The target is a dUTPase from the Terrabacteria group, possibly just one domain of the full protein. Enzymes of this kind break down dUTP, which helps keep uracil out of DNA. The binder is a 73-residue minibinder built from four helices.

Nothing on this page was measured: the structures were modelled, and the effect of each sequence change was inferred from how a structure prediction model judged the interface.

Target sequence: MEINLAPLLLKQRELDADINSRHNVTHESTKTERFLALLVEIGELANATRAFKYWSLKKSESRDVLLDEFADGLHFFLSIAIVFNFAVGKVEYESLPATKEEVNNAFKRVYLRITDLMRKESKRCYIVALKEFLSLGSALEFSAQDITNAYNAKLVVNYDRQQHNY

Starting binder sequence: GLVERNLRSEKFVRRFVRMLDHLSRNVPDPARRAMYAREHVLALAAYREYVRTGGSAAARRALRRSWDAVFNQ

Backbone model:
């Protein structure tokens, strides 16, 4: 599967520069917060899938809720790319079966690769973690277009929240 | 789809128009500012028609054209 993140990253850069100015912060001063936010969003997506809850019969949240949480995760991946000035364009990633086992294993790999990225702040580690996150999206049956549309909608909502929630 | 569902929400449409206004004034690249300014004019006109008509199909199609110009080029 393939997704072109270049146009998404461009728009996030345009909005992120304004956010930093409004909050009197820099990219360097927010690195740790951006990583923590990403880890939290991965956890919120896992909670919405309920895939790890082997003790429960409750179904996952709706597809729209799952895709919204996924878009939050992608937002912070791109936020991290901005902080480290990583150029990101077209990304190829593996399609995974839509099974509970594959979803759980994909979450595990995402956390492992984010941890690697936090230890070694390199573009290589970033791309590996990003590919694992996108492959998790494929296990949740999200197409590249689904992800792109959800992300663009998230930009609109996030911009408004920041203007009116100070 | 998701885009079309969002464009049936007056609140979402208003947010989209406000975002274009902000970008049209604040984006550093002059060519991109001009693009956001053009799409802001078009989207605002479509939003006014949207409110006047209670979200007519014609108003939603005009908003979709601006959405695509911004996000699907």
């Amino acid at each position: 599967m393939e997704i072109n993140l270049a146009p998404l990253l461009l728009k996030q850069r345009e909005l992120d520069a304004d956010i930093n100015s409004r909050h009197n912060v820099t990219h360097e001063s927010t690195k740790t917060e951006r990583f923590l936010a990403l880890l939290v969003e991965i956890g919120e997506l896992a909670n919405a899938t309920r895939a790890f809850k082997y003790w429960s019969l409750k179904k996952s949240e709706s597809r729209d809720v799952l895709l919204d949480e996924f878009a939050d995760g992608l937002h912070f991946f791109l936020s991290i790319a901005i902080v480290f000035n990583f150029a990101v364009g077209k990304v190829e990633y593996e399609s995974l079966p839509a099974t509970k086992e594959e979803v759980n294993n994909a979450f595990k790999r995402v956390y492992l690769r984010i941890t690697d990225l936090m230890r070694k702040e390199s573009k290589r580690c970033y791309i590996v973690a990003l590919k694992e996150f996108l492959s998790l999206g494929s296990a949740l049956e999200f197409s590249a277009q689904d992800i792109t549309n959800a992300y663009n909608a998230k930009l609109v909502v996030n911009y408004d929240r920041q203007q009116h929630n100070y | 789809g998701l885009v079309e569902r969002n464009l049936r929400s007056e609140k979402f449409v208003r947010r989209f128009v406000r975002m274009l206004d902000h970008l049209s004034r604040n984006v550093p690249d002059p060519a991109r500012r001009a693009m956001y300014a053009r799409e802001h004019v078009l989207a605002l006109a479509a939003y006014r028609e949207y409110v006047r008509t209670g979200g007519s199909a014609a108003a939603r199609r005009a908003l979709r054209r601006s959405w695509d110009a911004v996000f699907n080029q």

The site was a helical surface of the target with two characters. Its greasy part was formed by Ala153, Val156, Val157 and Tyr159, with Leu10 and Leu15 nearby. Around it sat acidic residues, Glu14, Asp18, Asp64 and Asp160, plus the polar Asn149 and Asn152.

In the starting design, binder helix 1 placed Leu2 and Val3 against the target's Asn149 and paired Arg5 with Asp64. Helix 2 ran along the greasy strip with Phe12, Phe16 and Met19, while Arg15 and Arg18 faced Asp160. Helix 3 brought Arg32 and Tyr36 to Glu14, and helix 4 added Trp67 and Phe71. This design was the first baseline.

### Trial 1: Y36E and W67R

Per the model, binding after Y36E and W67R moved sharply downward relative to the baseline, which stayed in place. In the baseline, Tyr36 on helix 3 hydrogen-bonded to the target's Glu14, and Trp67 on helix 4 covered Asn152 and Val156. The variant was not placed reliably enough to read new contacts. One likely factor was charge, since Y36E set an acid beside the acidic Glu14, but the two swaps were not separated.

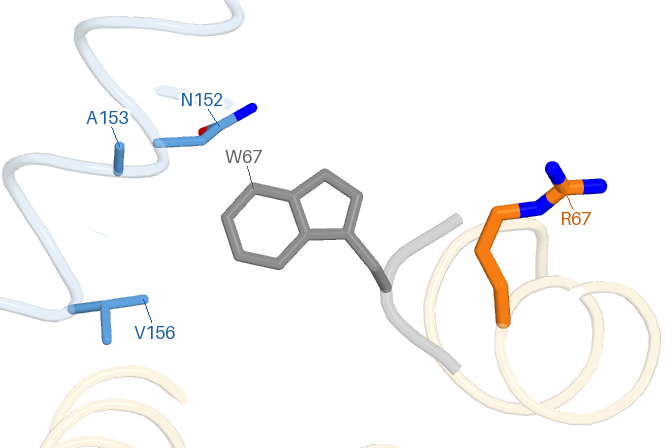
W67R in the variant, laid onto the earlier design's pose, near the target's Asn152, Ala153 and Val156, with the old side chain gray, the new one orange and the target's residues blue. Here and below, any dashes link polar atoms that lie close in one sampled model; the text goes by what most predictions agree on, which may be fewer bonds.

### Trial 2: R5F and R18A

Looked at R5F and R18A. Predicted call: reduces binding, so the baseline was kept. Arg5 on helix 1 had formed a salt bridge with the target's Asp64, and Phe5 made no lasting contact. Arg18 on helix 2 had bridged to Asp160 and hydrogen-bonded to His164, whereas Ala18 only grazed Tyr159. Both swaps removed a positive charge facing an acid, which probably hurt, though the pair could not say which loss mattered more.

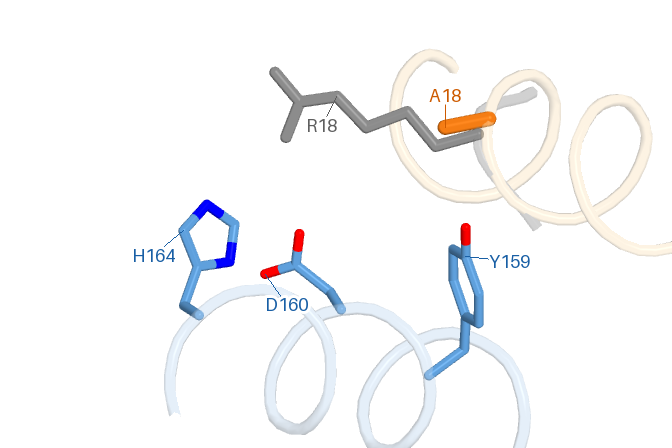
R18A, with the target's Tyr159, Asp160 and His164.

### Trial 3: F12V and F16Y

What F12V and F16Y did, basically, was reduce predicted binding, and the baseline did not change. Phe12 on helix 2 had covered the target's Ala153, Val156 and Val157; Val12 made only light contact with the two valines. Tyr16 stayed against Val156, just as Phe16 had. The smaller valine probably left part of the greasy strip uncovered, which made F12V the likelier problem without proving it.

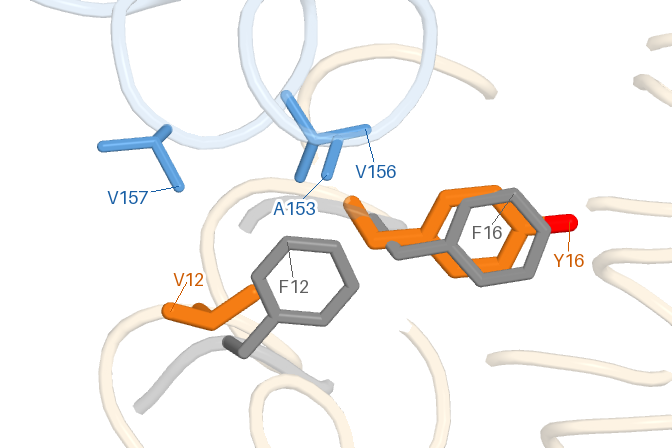
F12V and F16Y, with the target's Ala153, Val156 and Val157.

### Trial 4: R15W and L23Y

With R15W and L23Y swapped in, the binder ended up a weaker one by prediction, and the baseline stood. Arg15 on helix 2 had both lain against the target's Asp160 and formed a salt bridge with it. Trp15 kept a hydrogen bond to Asp160 and added contact with Val157, but carried no charge. At the end of the same helix, Leu23 had rested on Leu15, while Tyr23 touched Glu14, Leu15 and Tyr159 only lightly. Losing the charge pair was a plausible cause, despite the added bulk.

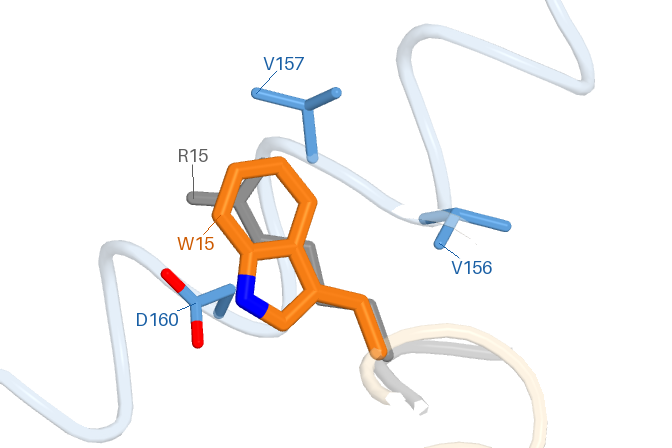
R15W, with the target's Val156, Val157 and Asp160.

### Trial 5: R18G and A69E

With R18G and A69E, the binder was expected to bind about as tightly as the baseline, which was retained. Gly18 gave up the salt bridge to the target's Asp160 and the hydrogen bond to His164, keeping only slight contact with Tyr159. Residue 69 on helix 4 had no lasting target contact as either alanine or glutamate. Arg18 may therefore have contributed little, perhaps because Arg15 already answered the charge on Asp160.

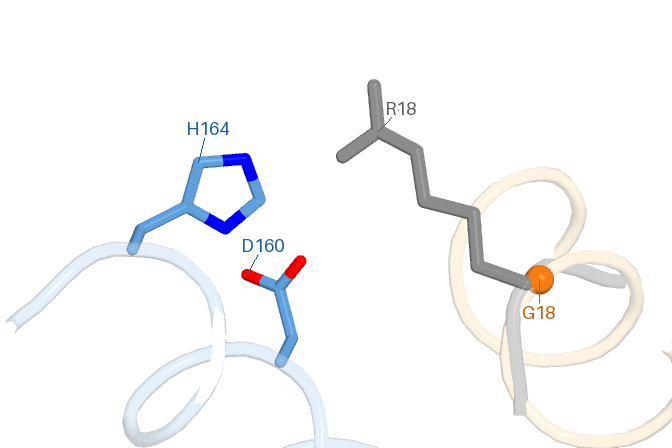
R18G, with the target's Asp160 and His164.

### Trial 6: R15H and R32K

Think of R15H and R32K as a large predicted downgrade to binding; the baseline carried on unchanged. His15 stayed against the target's Asp160 and hydrogen-bonded to it, but the salt bridge was gone. On helix 3, Lys32 kept the salt bridge to Glu14 and also stayed close to the like-charged Lys11, though it lost Arg32's contact with Leu10. Histidine is mostly uncharged near neutral pH, so a weaker answer to Asp160 was a reasonable suspect. New contacts between the binder's His22 and the target's Gln163 did not make up for it.

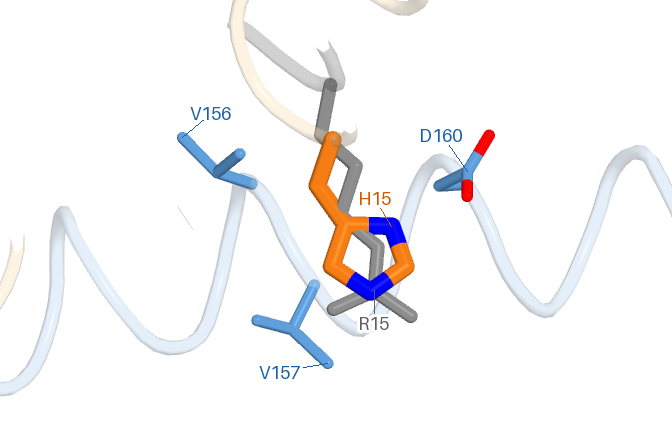
R15H, with the target's Val156, Val157 and Asp160.

### Trial 7: L2Y and F16P

Per the model, binding after L2Y and F16P moved far downward relative to the baseline, so neither swap was kept. Leu2 near the start of helix 1 had sat on the target's Asn149 and Ala150, and Phe16 in helix 2 had covered Val156. The variant's pose was too uncertain to show what replaced them. Proline commonly disrupts the middle of a helix, so F16P may have disturbed helix 2 itself, but L2Y could not be cleared.

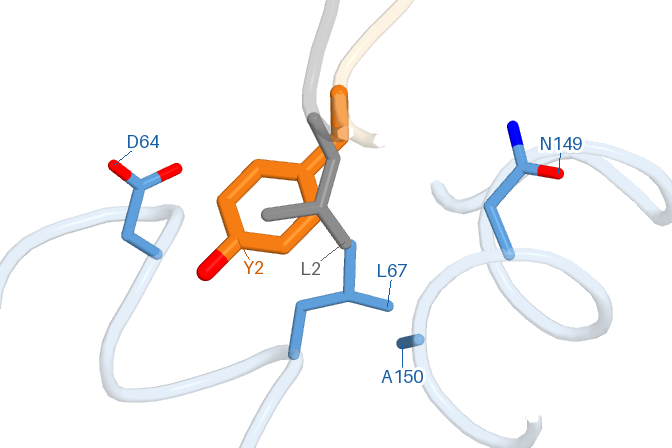
L2Y, with the target's Asp64, Leu67, Asn149 and Ala150.

### Trial 8: V3I, R18G and A45S

Looked at V3I, R18G and A45S. Predicted call: does nothing much to binding, and the baseline remained. Ile3 on helix 1 held the same place against the target's Asn149 as Val3, a small change between two greasy side chains. Gly18 again lost the links to Asp160 and His164. Residue 45 on helix 3 had no steady contact before or after. The result fitted the idea that Arg18's polar contacts were not essential.

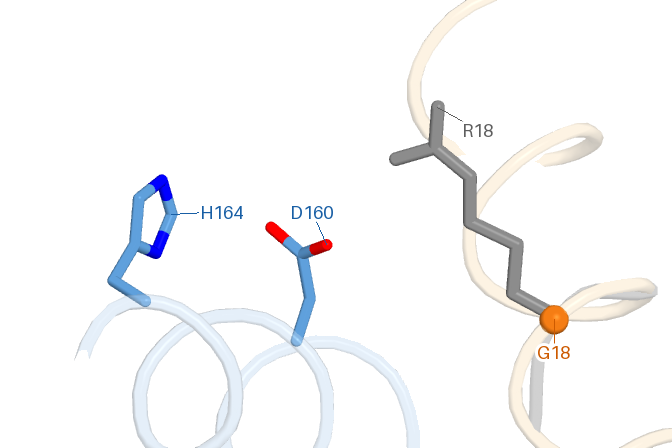
R18G in the variant that also carried V3I and A45S, with the target's Asp160 and His164.

### Trial 9: H22R and S66V

What H22R and S66V did, basically, was leave predicted binding about as it was, with no change of baseline. His22 on helix 2 had hydrogen-bonded to the target's Asp18 and rested on Tyr159. The binder's new Arg22 kept Tyr159, formed a salt bridge with Asp18 and reached Gln163, but it also came near the target's own Arg22. Attraction to the acid and repulsion from the arginine may have roughly cancelled. Residue 66 on helix 4 had no steady contact either way.

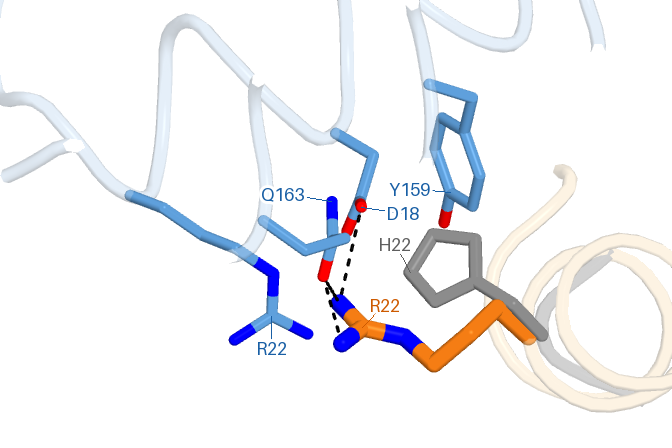
H22R, with the target's Asp18, Arg22, Tyr159 and Gln163.

### Trial 10: F16Y and L23P

With F16Y and L23P swapped in, the binder ended up about level with the baseline by prediction, and the baseline was not replaced. Tyr16 still covered the target's Val156, so the ring mattered more to this contact than the added hydroxyl. Pro23, at the end of helix 2, lost Leu23's contact with Leu15 and only brushed Tyr159. That loss seemed to cost little.

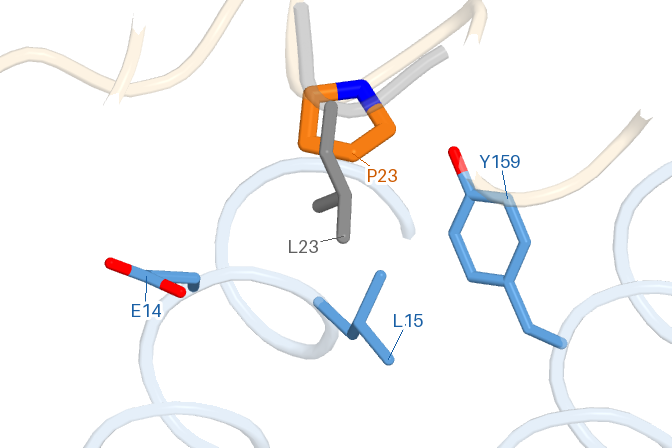
L23P, with the target's Glu14, Leu15 and Tyr159.

### Trial 11: F12M, R18S and M19L

With F12M, R18S and M19L, the binder was expected to bind about as tightly as before, and the baseline held. Met12 touched the same three target residues as Phe12: Ala153, Val156 and Val157. Leu19 kept Val156 and Tyr159 and added Leu15. Ser18 lost the polar links to Asp160 and His164. Methionine is long and greasy, which probably let it cover the strip that valine had not.

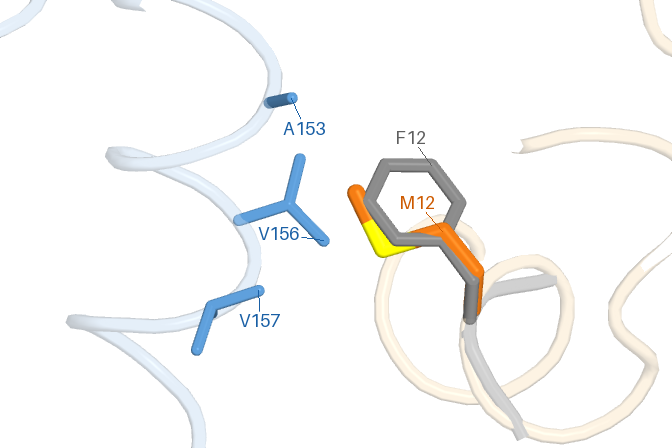
F12M, with the target's Ala153, Val156 and Val157.

### Trial 12: N6L and S9N

Think of N6L and S9N as a predicted upgrade to binding; the variant became the new baseline, carrying Leu6 and Asn9 forward. Leu6 on helix 1 made only slight contact with the target's Ala153, much as Asn6 had, and residue 9, in the following loop, touched nothing steadily. Elsewhere, His22 gained contacts with Gln163, and Trp67 moved from Val156 to Ala153. A greasier residue 6 may suit the surface near Ala153, but the contacts did not really explain the gain.

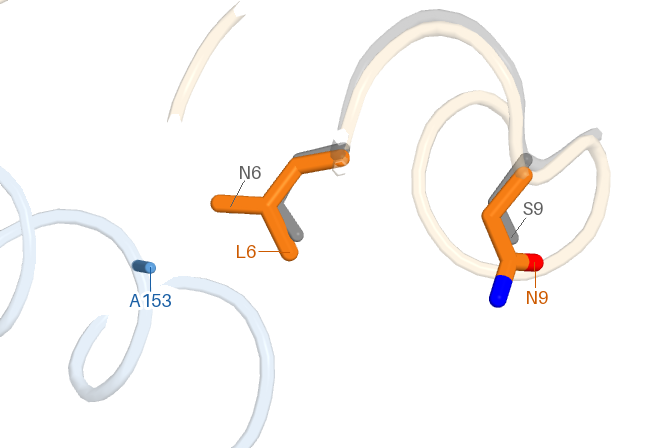
N6L and S9N, with the target's Ala153.

### Trial 13: V13I, R15K and V41P

Per the model, binding after V13I, R15K and V41P moved upward relative to the baseline, and all three swaps were carried forward. Lys15 kept both the contact and the salt bridge that Arg15 had made with the target's Asp160, consistent with a need for positive charge there. Ile13 on helix 2 and Pro41 on helix 3 had no steady target contact. Phe12 lost Val157 and Arg18 lost its salt bridge to Asp160, while His22 hydrogen-bonded to Asp18. The contacts did not show which swap helped.

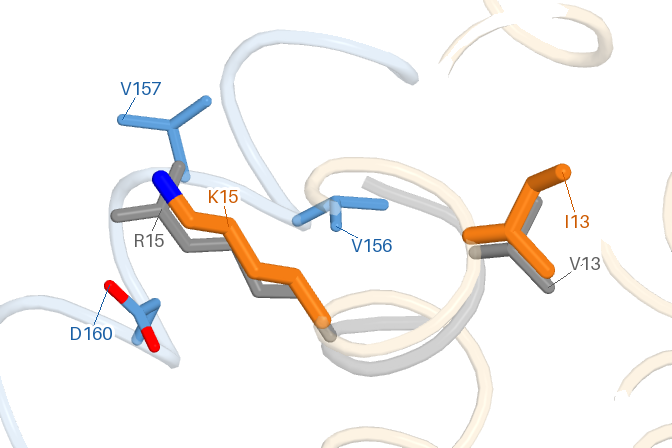
R15K and V13I, with the target's Val156, Val157 and Asp160.

### Trial 14: L2Y and F12L

Looked at L2Y and F12L. Predicted call: reduces binding, and by a lot, so the baseline stayed. Tyr2 kept the target's Asn149 and Ala150 and added Asp64 and Leu67. Leu12 kept Val156 but lost Ala153, which Leu6 then reached. Arg18 regained its salt bridge to Asp160 as Lys15 lost its own. The extra contacts around Tyr2 did not pay off; its bulk may have fitted poorly, though F12L could also have been at fault.

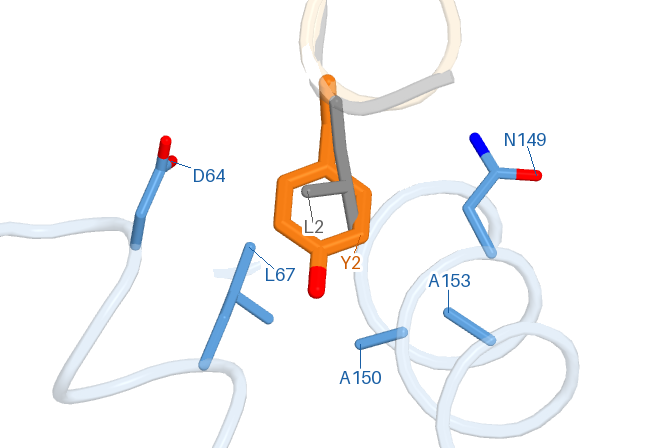
L2Y, with the target's Asp64, Leu67, Asn149, Ala150 and Ala153.

### Trial 15: R5Y and W67Y

What R5Y and W67Y did, basically, was greatly reduce predicted binding, leaving the baseline untouched. Tyr5 lost the salt bridge to the target's Asp64 and found no steady partner. Tyr67 made only faint contact with Asn149, Asn152 and Ala153, where Trp67 had sat firmly on the last two. An uncharged residue 5 and a smaller ring at 67 were both plausible causes.

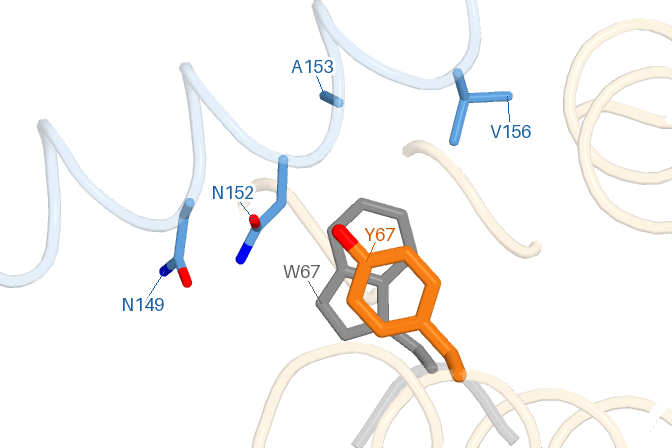
W67Y, with the target's Asn149, Asn152, Ala153 and Val156.

### Trial 16: L2I, H22F and N72Q

With L2I, H22F and N72Q swapped in, the binder ended up far weaker by prediction, and the baseline was kept. Ile2 held the target's Asn149 and Ala150 as Leu2 had, and residue 72 still made only slight contact with Gln145. Phe22 stayed against Asp18 and Tyr159 but could not keep the hydrogen bond to Asp18. That lost polar link was the clearest change, though it may not account for so large a drop.

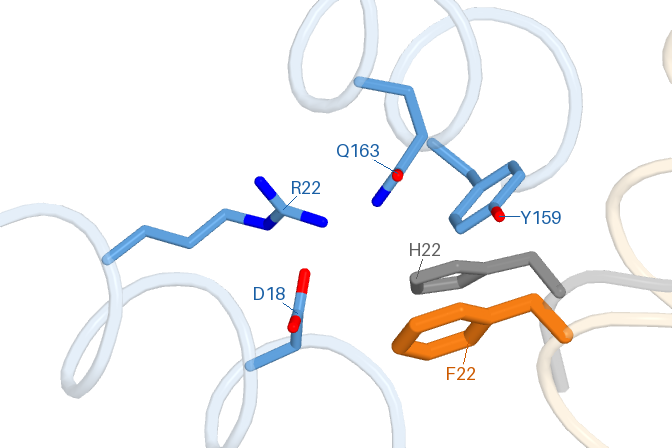
H22F, with the target's Asp18, Arg22, Tyr159 and Gln163.

### The best design

The overall best was the variant from trial 13, which combined N6L, S9N, V13I, R15K and V41P. It was predicted to bind far better than the starting design, with a confidently modelled interface.

Final binder sequence: GLVERLLRNEKFIRKFVRMLDHLSRNVPDPARRAMYAREHPLALAAYREYVRTGGSAAARRALRRSWDAVFNQ

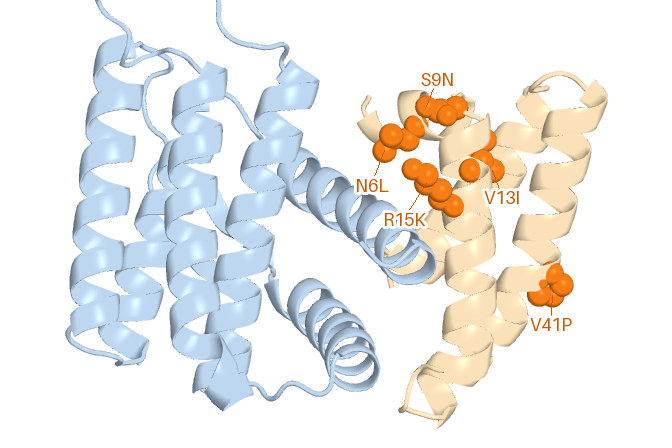
The whole final complex, with the target pale blue, the binder pale orange and the side chains that differ from the start shown as orange spheres.

### What this target wants from a binder

The predictions favored a greasy ridge on helix 2 with charged or polar contacts around it. Residue 12 needed a long side chain that covers Ala153 and Val156: phenylalanine served, methionine was tolerated, and the variants with valine or leucine did worse. Residue 16 suited an aromatic ring over Val156, and proline there is best avoided. On helix 4, Trp67 looked worth keeping, since both variants that replaced it fell far behind, though each carried a second swap.

Asp160 favored a full positive charge at residue 15, either arginine or lysine, over tryptophan or histidine. Arg5 probably mattered for Asp64, as both aromatic replacements came with losses. Arg18 looked dispensable: glycine and serine appeared in variants that held level, and the one with alanine also lost Arg5. Residue 22 seemed to want a polar partner for Asp18, with histidine or arginine favored over phenylalanine.

Leu2 was best left small and greasy, as both tyrosine variants did far worse, and Tyr36 is a sensible choice beside Glu14, where another acid is a risk. Finally, the gains came with swaps that had little or no direct contact with the target, alongside R15K. Residues behind the interface therefore deserve testing too, even when the contacts cannot say why they help.